Q: The target is a bacterial DUF2288 domain-containing protein.

Its sequence: MQDIKDKLAEDIADIEWKDLIPHSQRDAIIVVTPHLDLLDVGVAIASDNTQSVQHWISESLIYKPSAQQLSNWNAQPDTKFSTLIVQPFVLVAQSD

The starting nanobody, numbered sequentially: QVQLVESGGGVVQPGRSLRLSCAASGFTIRHFDVGWYRQAPGKQRELVASIDSSGTTTNYADSVKGRFTISRDNSKNTMYLQMNSLKPEDTAVYYCATENIFGRYSLEYWGQGTQVTVSS

This is the structural model for those sequences.
């Protein structure tokens, strides 16, 4: 648990939307709300904690980007995200 | 507790209209794709109409195009199916369903169904 969390924490990076577009085109982007820790979501996915991941999906705490969000970000490609890749997903939290 | 409850079904004459509603509780439909399915006796369940989470992409079975309209109201946590120009072949149990596809973590919720009968 701690070793996986430490390793994933090193992979968190601030990335602008323009560099995330290829992941969006393959439908890999998962938006993580500010109420959740990006790293906790990454650890749950990497550990295949299906119960936690499905709970967050059902409460809309993680979700696929909406068409409105995609439109806004495409118009503002410098928008910054805290990003964590846990294949096949790319987790993002808007840094603002 | 997660629940989808359909309403608005009934017995109507051919050519008439019905509006089905599906109210969700225990979760929000905002980020879910939603759809209406139907199953006639002795037949497989088929997709009737779907609308994605953004409300911009809709799909309809060929047999209902131009007659049925799916819509959603995220503020009311409800989806709808407006059924116009009903035909006897539209007779079926209609189910609402919601889906959030997340690879191996996908969630799918179904209602219990509402009967629509079109007969003279």
């Amino acid at each position: 648990m701690q070793d996986i969390k430490d390793k994933l924490a090193e992979d968190i990076a601030d990335i602008e939307w323009k560099d995330l577009i290829p992941h969006s085109q393959r439908d890999a982007i998962i938006v993580v709300t500010p109420h959740l820790d990006l790293l906790d979501v990454g650890v749950a996915i990497a550990s295949d904690n299906t119960q936690s991941v499905q709970h967050w999906i059902s409460e809309s705490l993680i979700y696929k980007p909406s068409a409105q969000q995609l439109s806004n970000w495409n118009a503002q490609p410098d928008t910054k995200f805290s990003t964590l890749i846990v294949q096949p997903f790319v987790l993002v939290a808007q840094s603002d | 507790q997660v629940q989808l409850v359909e309403s608005g079904g009934g017995v109507v004459q051919p050519g008439r209209s019905l509006r089905l509603s599906c109210a969700a509780s225990g979760f929000t439909i905002r980020h879910f794709d939603v759809g209406w399915y139907r199953q006639a006796p002795g037949k497989q369940r088929e997709l009737v109409a779907s609308i994605d989470s953004s409300g911009t992409t809709t799909n309809y079975a060929d047999s209902v195009k131009g007659r049925f309209t799916i819509s959603r109201d995220n503020s009311k946590n409800t989806m709808y199916l407006q059924m116009n120009s009903l035909k006897p072949e539209d007779t079926a149990v209609y189910y609402c369903a919601t889906e959030n596809i997340f690879g191996r973590y996908s969630l799918e919720y179904w209602g219990q169904g509402t009967q629509v009968t079109v007969s003279s």

A: All structures and binding outcomes here are computed predictions, not laboratory measurements.

Q: How does affinity change with the binder mutations F to M at position 32, F to V at 102 and G to F at 103?

A: Predicted affinity falls. In the starting binder, F32 in CDR1 meets target S58. In CDR3, F102 lies against target I30, I57, I62, Y63 and K64, while G103 grazes target F89. Valine may underfill that largely hydrophobic patch, or the new ring may crowd it, but the variant cannot be placed reliably.

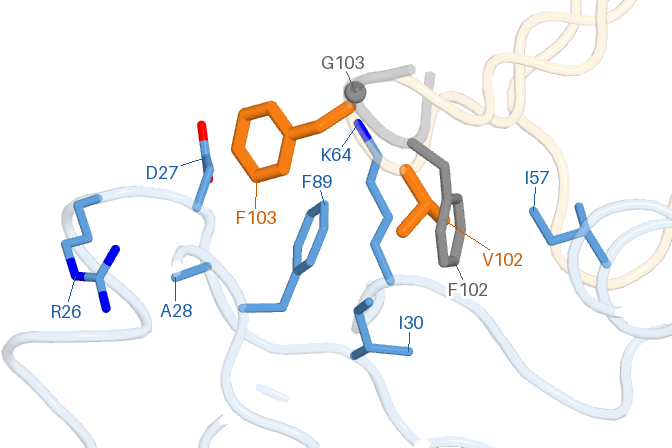
F to V at 102 and G to F at 103 near target I30, I57 and F89, with old side chains gray, new ones orange and target residues blue. Dashes in these pictures mark polar contacts in a single prediction; the text counts only contacts that most of the models share.

Q: Does Y to R at position 105 reduce affinity?

A: Yes, predicted affinity drops sharply. Binder Y105, in CDR3, rests against target I45, T50, V53 and F89 and hydrogen-bonds to D48. Arginine's contacts are uncertain, but a flexible, charged chain probably replaces that ring poorly, even with an aspartate nearby.

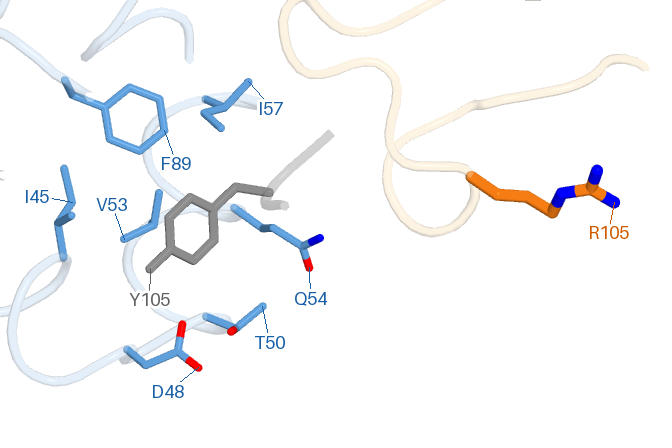
Y to R at 105, overlaid on the earlier pose, among target I45, D48, V53 and F89.

Q: Would you expect F to P at position 102 and L to I at 107 to destabilise the complex?

A: Yes, it is predicted to be less stable. Binder L107, in CDR3, originally sits against target Q54, I57 and S58 on a helix. No dependable structure emerges. Proline removes the large side chain at 102 and constrains the loop, while isoleucine branches differently from leucine, so either could contribute.

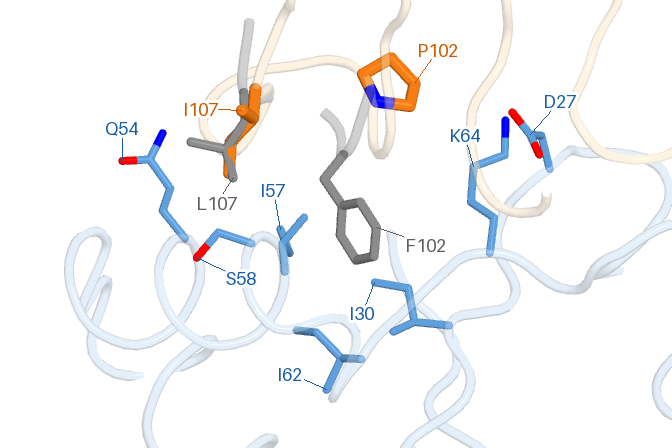
F to P at 102 and L to I at 107, with target I30, Q54, I57 and S58.

Q: What do H to F at position 31 and L to G at 107 do to affinity?

A: They lower it greatly in the prediction. Binder H31, in CDR1, starts against target S60 and Y63. The new contacts are unresolved. Glycine strips away the leucine side chain that meets the target helix and may loosen CDR3, though its effect cannot be separated from the mutation at 31.

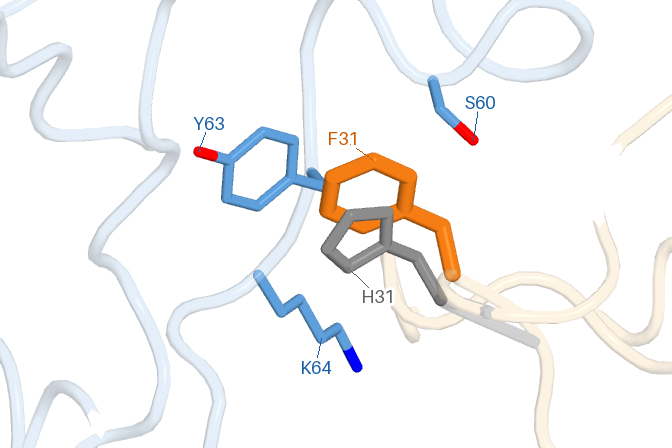
H to F at 31, overlaid on the earlier pose, beside target S60, Y63 and K64.

Q: Do Y to F at position 105 and L to N at 107 weaken binding?

A: Yes, modelled binding weakens, with no trustworthy placement. Phenylalanine keeps the ring but lacks the hydroxyl to bond with target D48. Asparagine brings a polar amide to the spot where leucine meets target I57. Either could be costly.

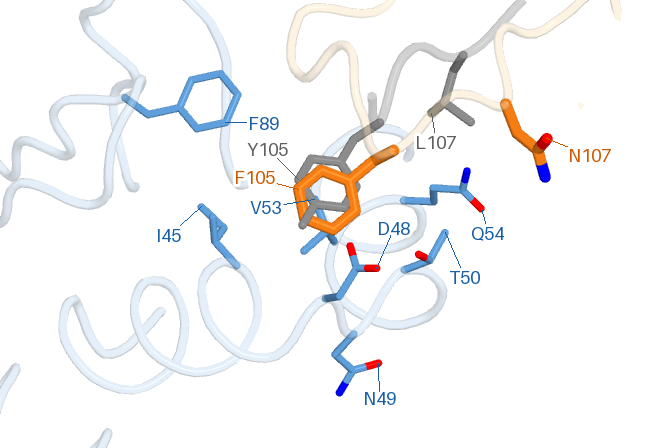
Y to F at 105 and L to N at 107, with target D48, V53, Q54 and F89.

Q: Would F to G at position 102 destabilise the complex?

A: Yes, computed stability declines. The variant's arrangement is uncertain, but glycine has no side chain to cover target I30, I57 and Y63. As a lone mutation, it suggests that filling this patch matters.

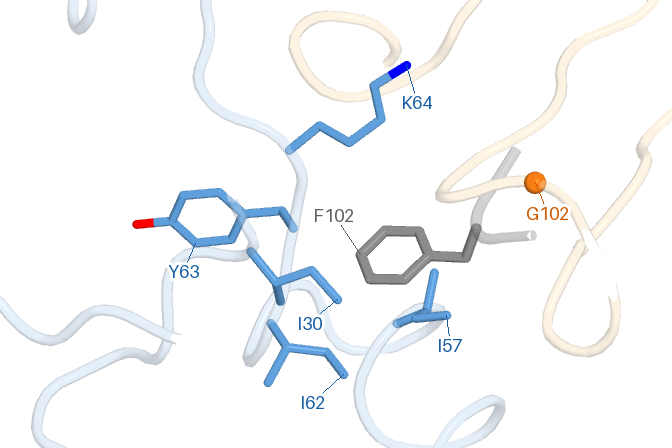
F to G at 102, facing target I30, I57, I62 and Y63.

Q: How does R to T at position 104 change affinity?

A: It is predicted to lower it. Binder R104, in CDR3, forms a salt bridge with target D48 and a hydrogen bond to the backbone of target I45. Threonine is neutral and probably too short to replace either, although no reliable model shows where it sits.

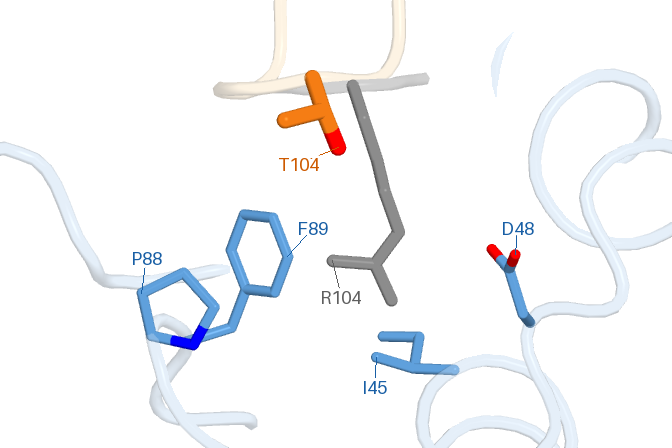
R to T at 104, near target I45, D48 and F89.

Q: Does Y to L at position 105 reduce affinity?

A: Yes, by a large predicted margin. Leucine's contacts cannot be assigned, but it has neither tyrosine's flat ring nor a group to bond with target D48. Hydrophobicity alone seems insufficient beside target I45, V53 and F89.

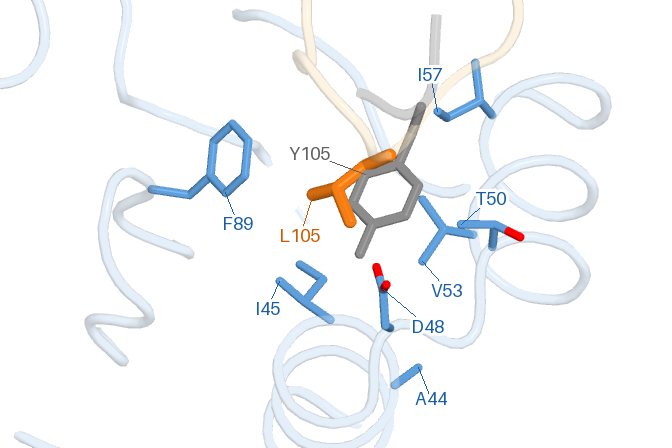
Y to L at 105, among target I45, D48, V53 and F89.

Q: Would you expect Y to I at position 105 to destabilise the complex?

A: Yes, the prediction is a far less stable complex, again without a settled structure. Isoleucine shares leucine's limitations, which supports the inference that this site prefers tyrosine's shape, its hydroxyl or both.

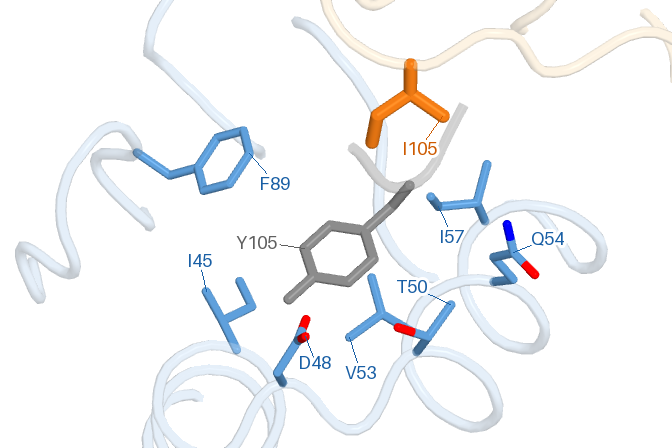
Y to I at 105, overlaid on the earlier pose, with target D48, T50, V53 and F89.

Q: How does affinity respond to H to N at position 31, Y to L at 105 and L to A at 107?

A: Computed affinity falls steeply, and the starting nanobody remains the running best. Leucine at 105 is already unfavourable alone. Shorter side chains at 31 and 107 may also give up contact with target Y63 and I57, but the geometry is too uncertain to tell.

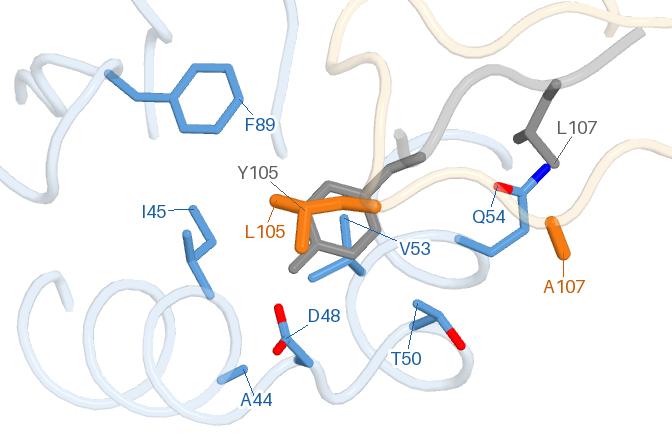
Y to L at 105 and L to A at 107, with target I45, D48, V53 and Q54.

Q: Does F to I at position 102 reduce affinity?

A: No, predicted affinity rises, and this becomes the running best. Isoleucine keeps the contacts with target I30, I57, Y63 and K64, losing I62, while binder S106 gains a backbone hydrogen bond to target Q54. The patch apparently accepts a bulky aliphatic group, and the new bond may help.

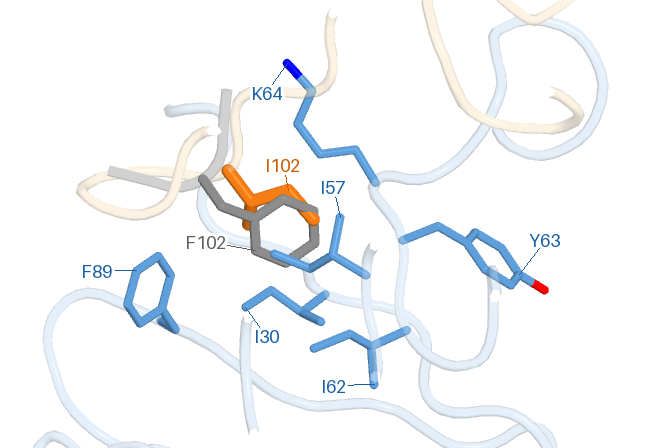
F to I at 102, facing target I30, I57, I62 and Y63.

Q: Would T to S at position 28 and N to L at 100 destabilise that complex?

A: Yes, modelled stability decreases. Binder T28, in CDR1, shares a backbone-to-backbone hydrogen bond with target S58 and leans on S60, whereas serine only brushes both. In CDR3, leucine at 100 meets target I57 as asparagine does. Binder Y105 gains contact with target I57 but loses its bond to D48. The lost hydrogen bonds may explain the decline.

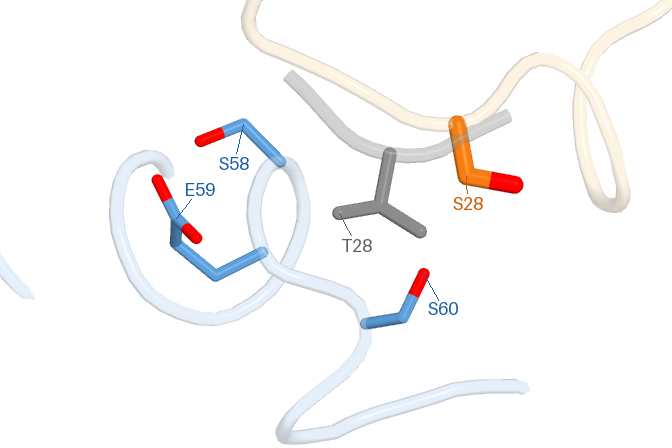
T to S at 28, beside target S58, E59 and S60.

Q: How do F to D at position 27 and L to N at 107 change affinity?

A: They are predicted to cut it severely. Binder F27, in CDR1, and L107 both lie against target S58, with L107 also reaching Q54 and I57. The variant has no clear binding arrangement, but a charged and a polar group plausibly cover this helix less well than two hydrophobic ones.

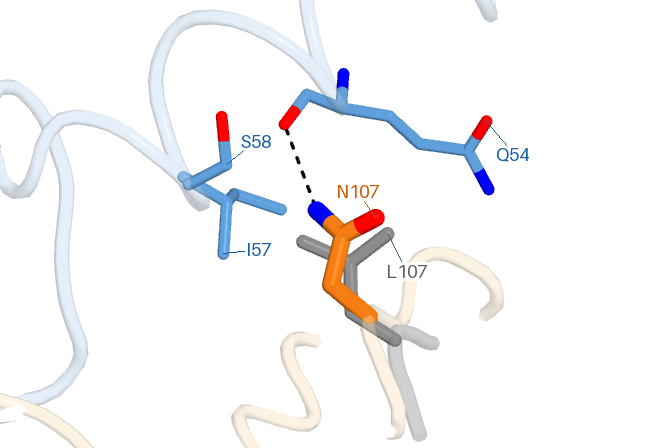
L to N at 107, beside target Q54, I57 and S58.

Q: Do S to D at position 54, I to D at 101 and I to F at 102 weaken binding?

A: No, predicted binding strengthens, and all three enter the running best. Binder position 54, in CDR2, goes from grazing target A67 to resting on S66. Position 101, in CDR3, loses its backbone hydrogen bond to target K64, and F102 recovers target I62. Binder Y105 gains a backbone bond to target Q54, while R104 loses its bond to target I45. With such mixed changes, no single mutation can take the credit.

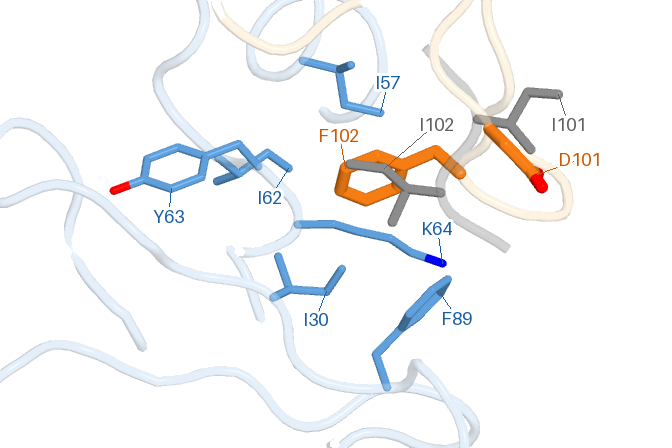
I to F at 102 and I to D at 101, with target I30, I62, Y63 and K64.

Q: Would you expect R to H at position 104 and Y to K at 105 to destabilise the complex?

A: Yes, strongly, according to the prediction. The new contacts are unknown, but histidine is short and mostly neutral, a poor salt-bridge partner for target D48. Lysine offers charge without the ring that meets target V53 and F89.

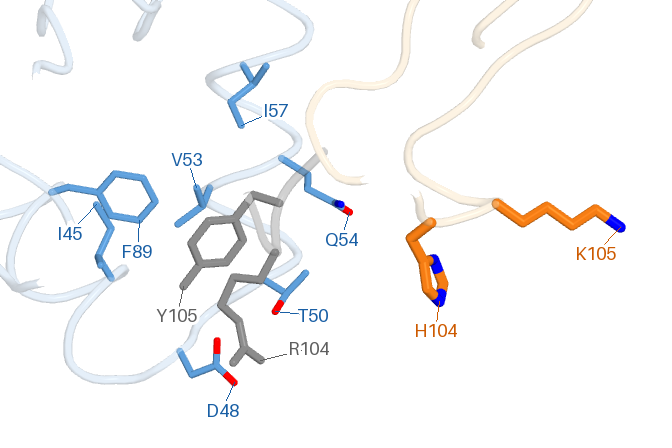
Y to K at 105 and R to H at 104, overlaid on the earlier pose, near target D48, V53 and F89.

Q: What does L to H at position 107 do to affinity?

A: Predicted affinity drops greatly. Leucine contacts target Q54, I57 and S58, while histidine merely skims Q54. Binder F32 shifts from target S58 to I57, and T28 loses its contact with target S60. Binder D54 and D101 gain hydrogen bonds to target S66 and K64, respectively, but these apparently cannot offset the poorer fit along the helix.

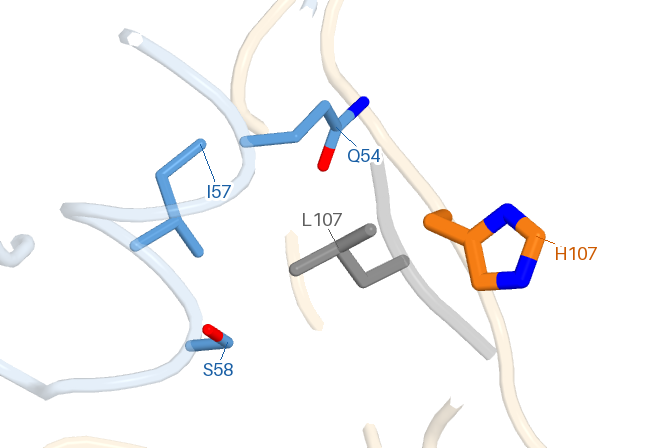
L to H at 107, beside target Q54, I57 and S58.

Q: Do D to N at position 54 and N to V at 100 reduce affinity?

A: No, computed affinity increases, giving a new running best. Binder N54 keeps target S66, adds A67 and hydrogen-bonds to its backbone, perhaps because an amide can donate a bond where aspartate cannot. V100 touches target I57 more lightly than asparagine does. Binder D101 gains a backbone bond to target K64, and F102 trades target K64 for F89. Neither mutation's share is isolated.

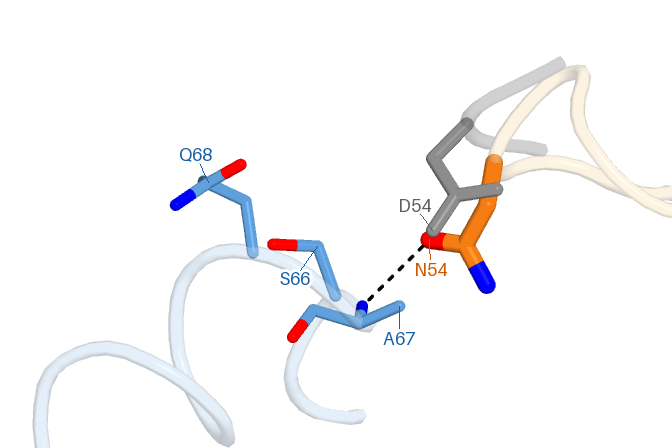
D to N at 54, near target S66, A67 and Q68.

Q: Would F to I at position 102, Y to N at 105 and Y to Q at 109 destabilise the complex?

A: Yes, a large loss of stability is predicted, with no credible bound structure. Binder Y109, in CDR3, only grazes target S58 beforehand, and isoleucine at 102 is favourable in an earlier design. Losing the tyrosine that bonds to target D48 and meets V53 and F89 is therefore the likeliest cause.

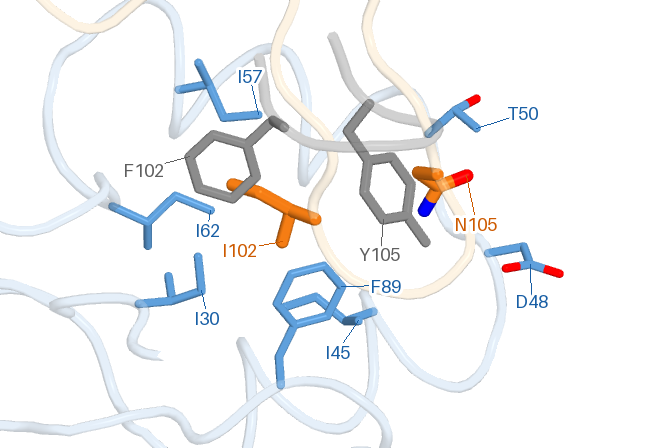
Y to N at 105 and F to I at 102, with target I30, D48, I57 and F89.

Q: Which design ranks highest overall?

A: The one differing from the start by S to N at position 54, N to V at 100 and I to D at 101. It is predicted to bind far better than the starting nanobody, with a confidently modelled interface.

Its sequence: QVQLVESGGGVVQPGRSLRLSCAASGFTIRHFDVGWYRQAPGKQRELVASIDSNGTTTNYADSVKGRFTISRDNSKNTMYLQMNSLKPEDTAVYYCATEVDFGRYSLEYWGQGTQVTVSS

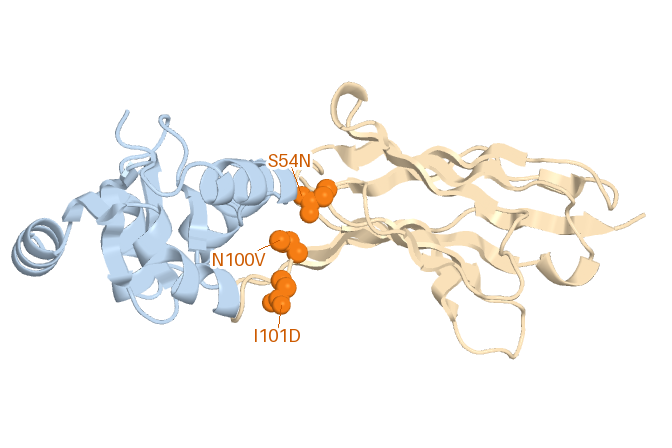
The whole final complex, with the target pale blue, the binder pale orange and side chains that differ from the start as orange spheres.

Q: What does this target want from a binder?

A: The predictions favour an interface centred on CDR3. At binder position 105 they prefer tyrosine, lying against target T50, V53, Q54 and F89 and bonding to D48. They also favour arginine at 104 for the salt bridge to target D48, leucine at 107 along the target helix, and a bulky hydrophobe at 102, phenylalanine or isoleucine, over target I30, I57 and Y63.

Around that core, binder F27, T28, H31 and F32 cover target S58, S60 and Y63, while backbone hydrogen bonds link binder D101 and S106 to target K64 and Q54. Binder N54, reaching target A67, is favoured in combination with V100 and D101.

The predictions argue most clearly against aliphatic or positively charged replacements at 105, histidine at 107, glycine at 102 and threonine at 104. Tiny or other polar residues at 107 also fare poorly, though only seen alongside other mutations.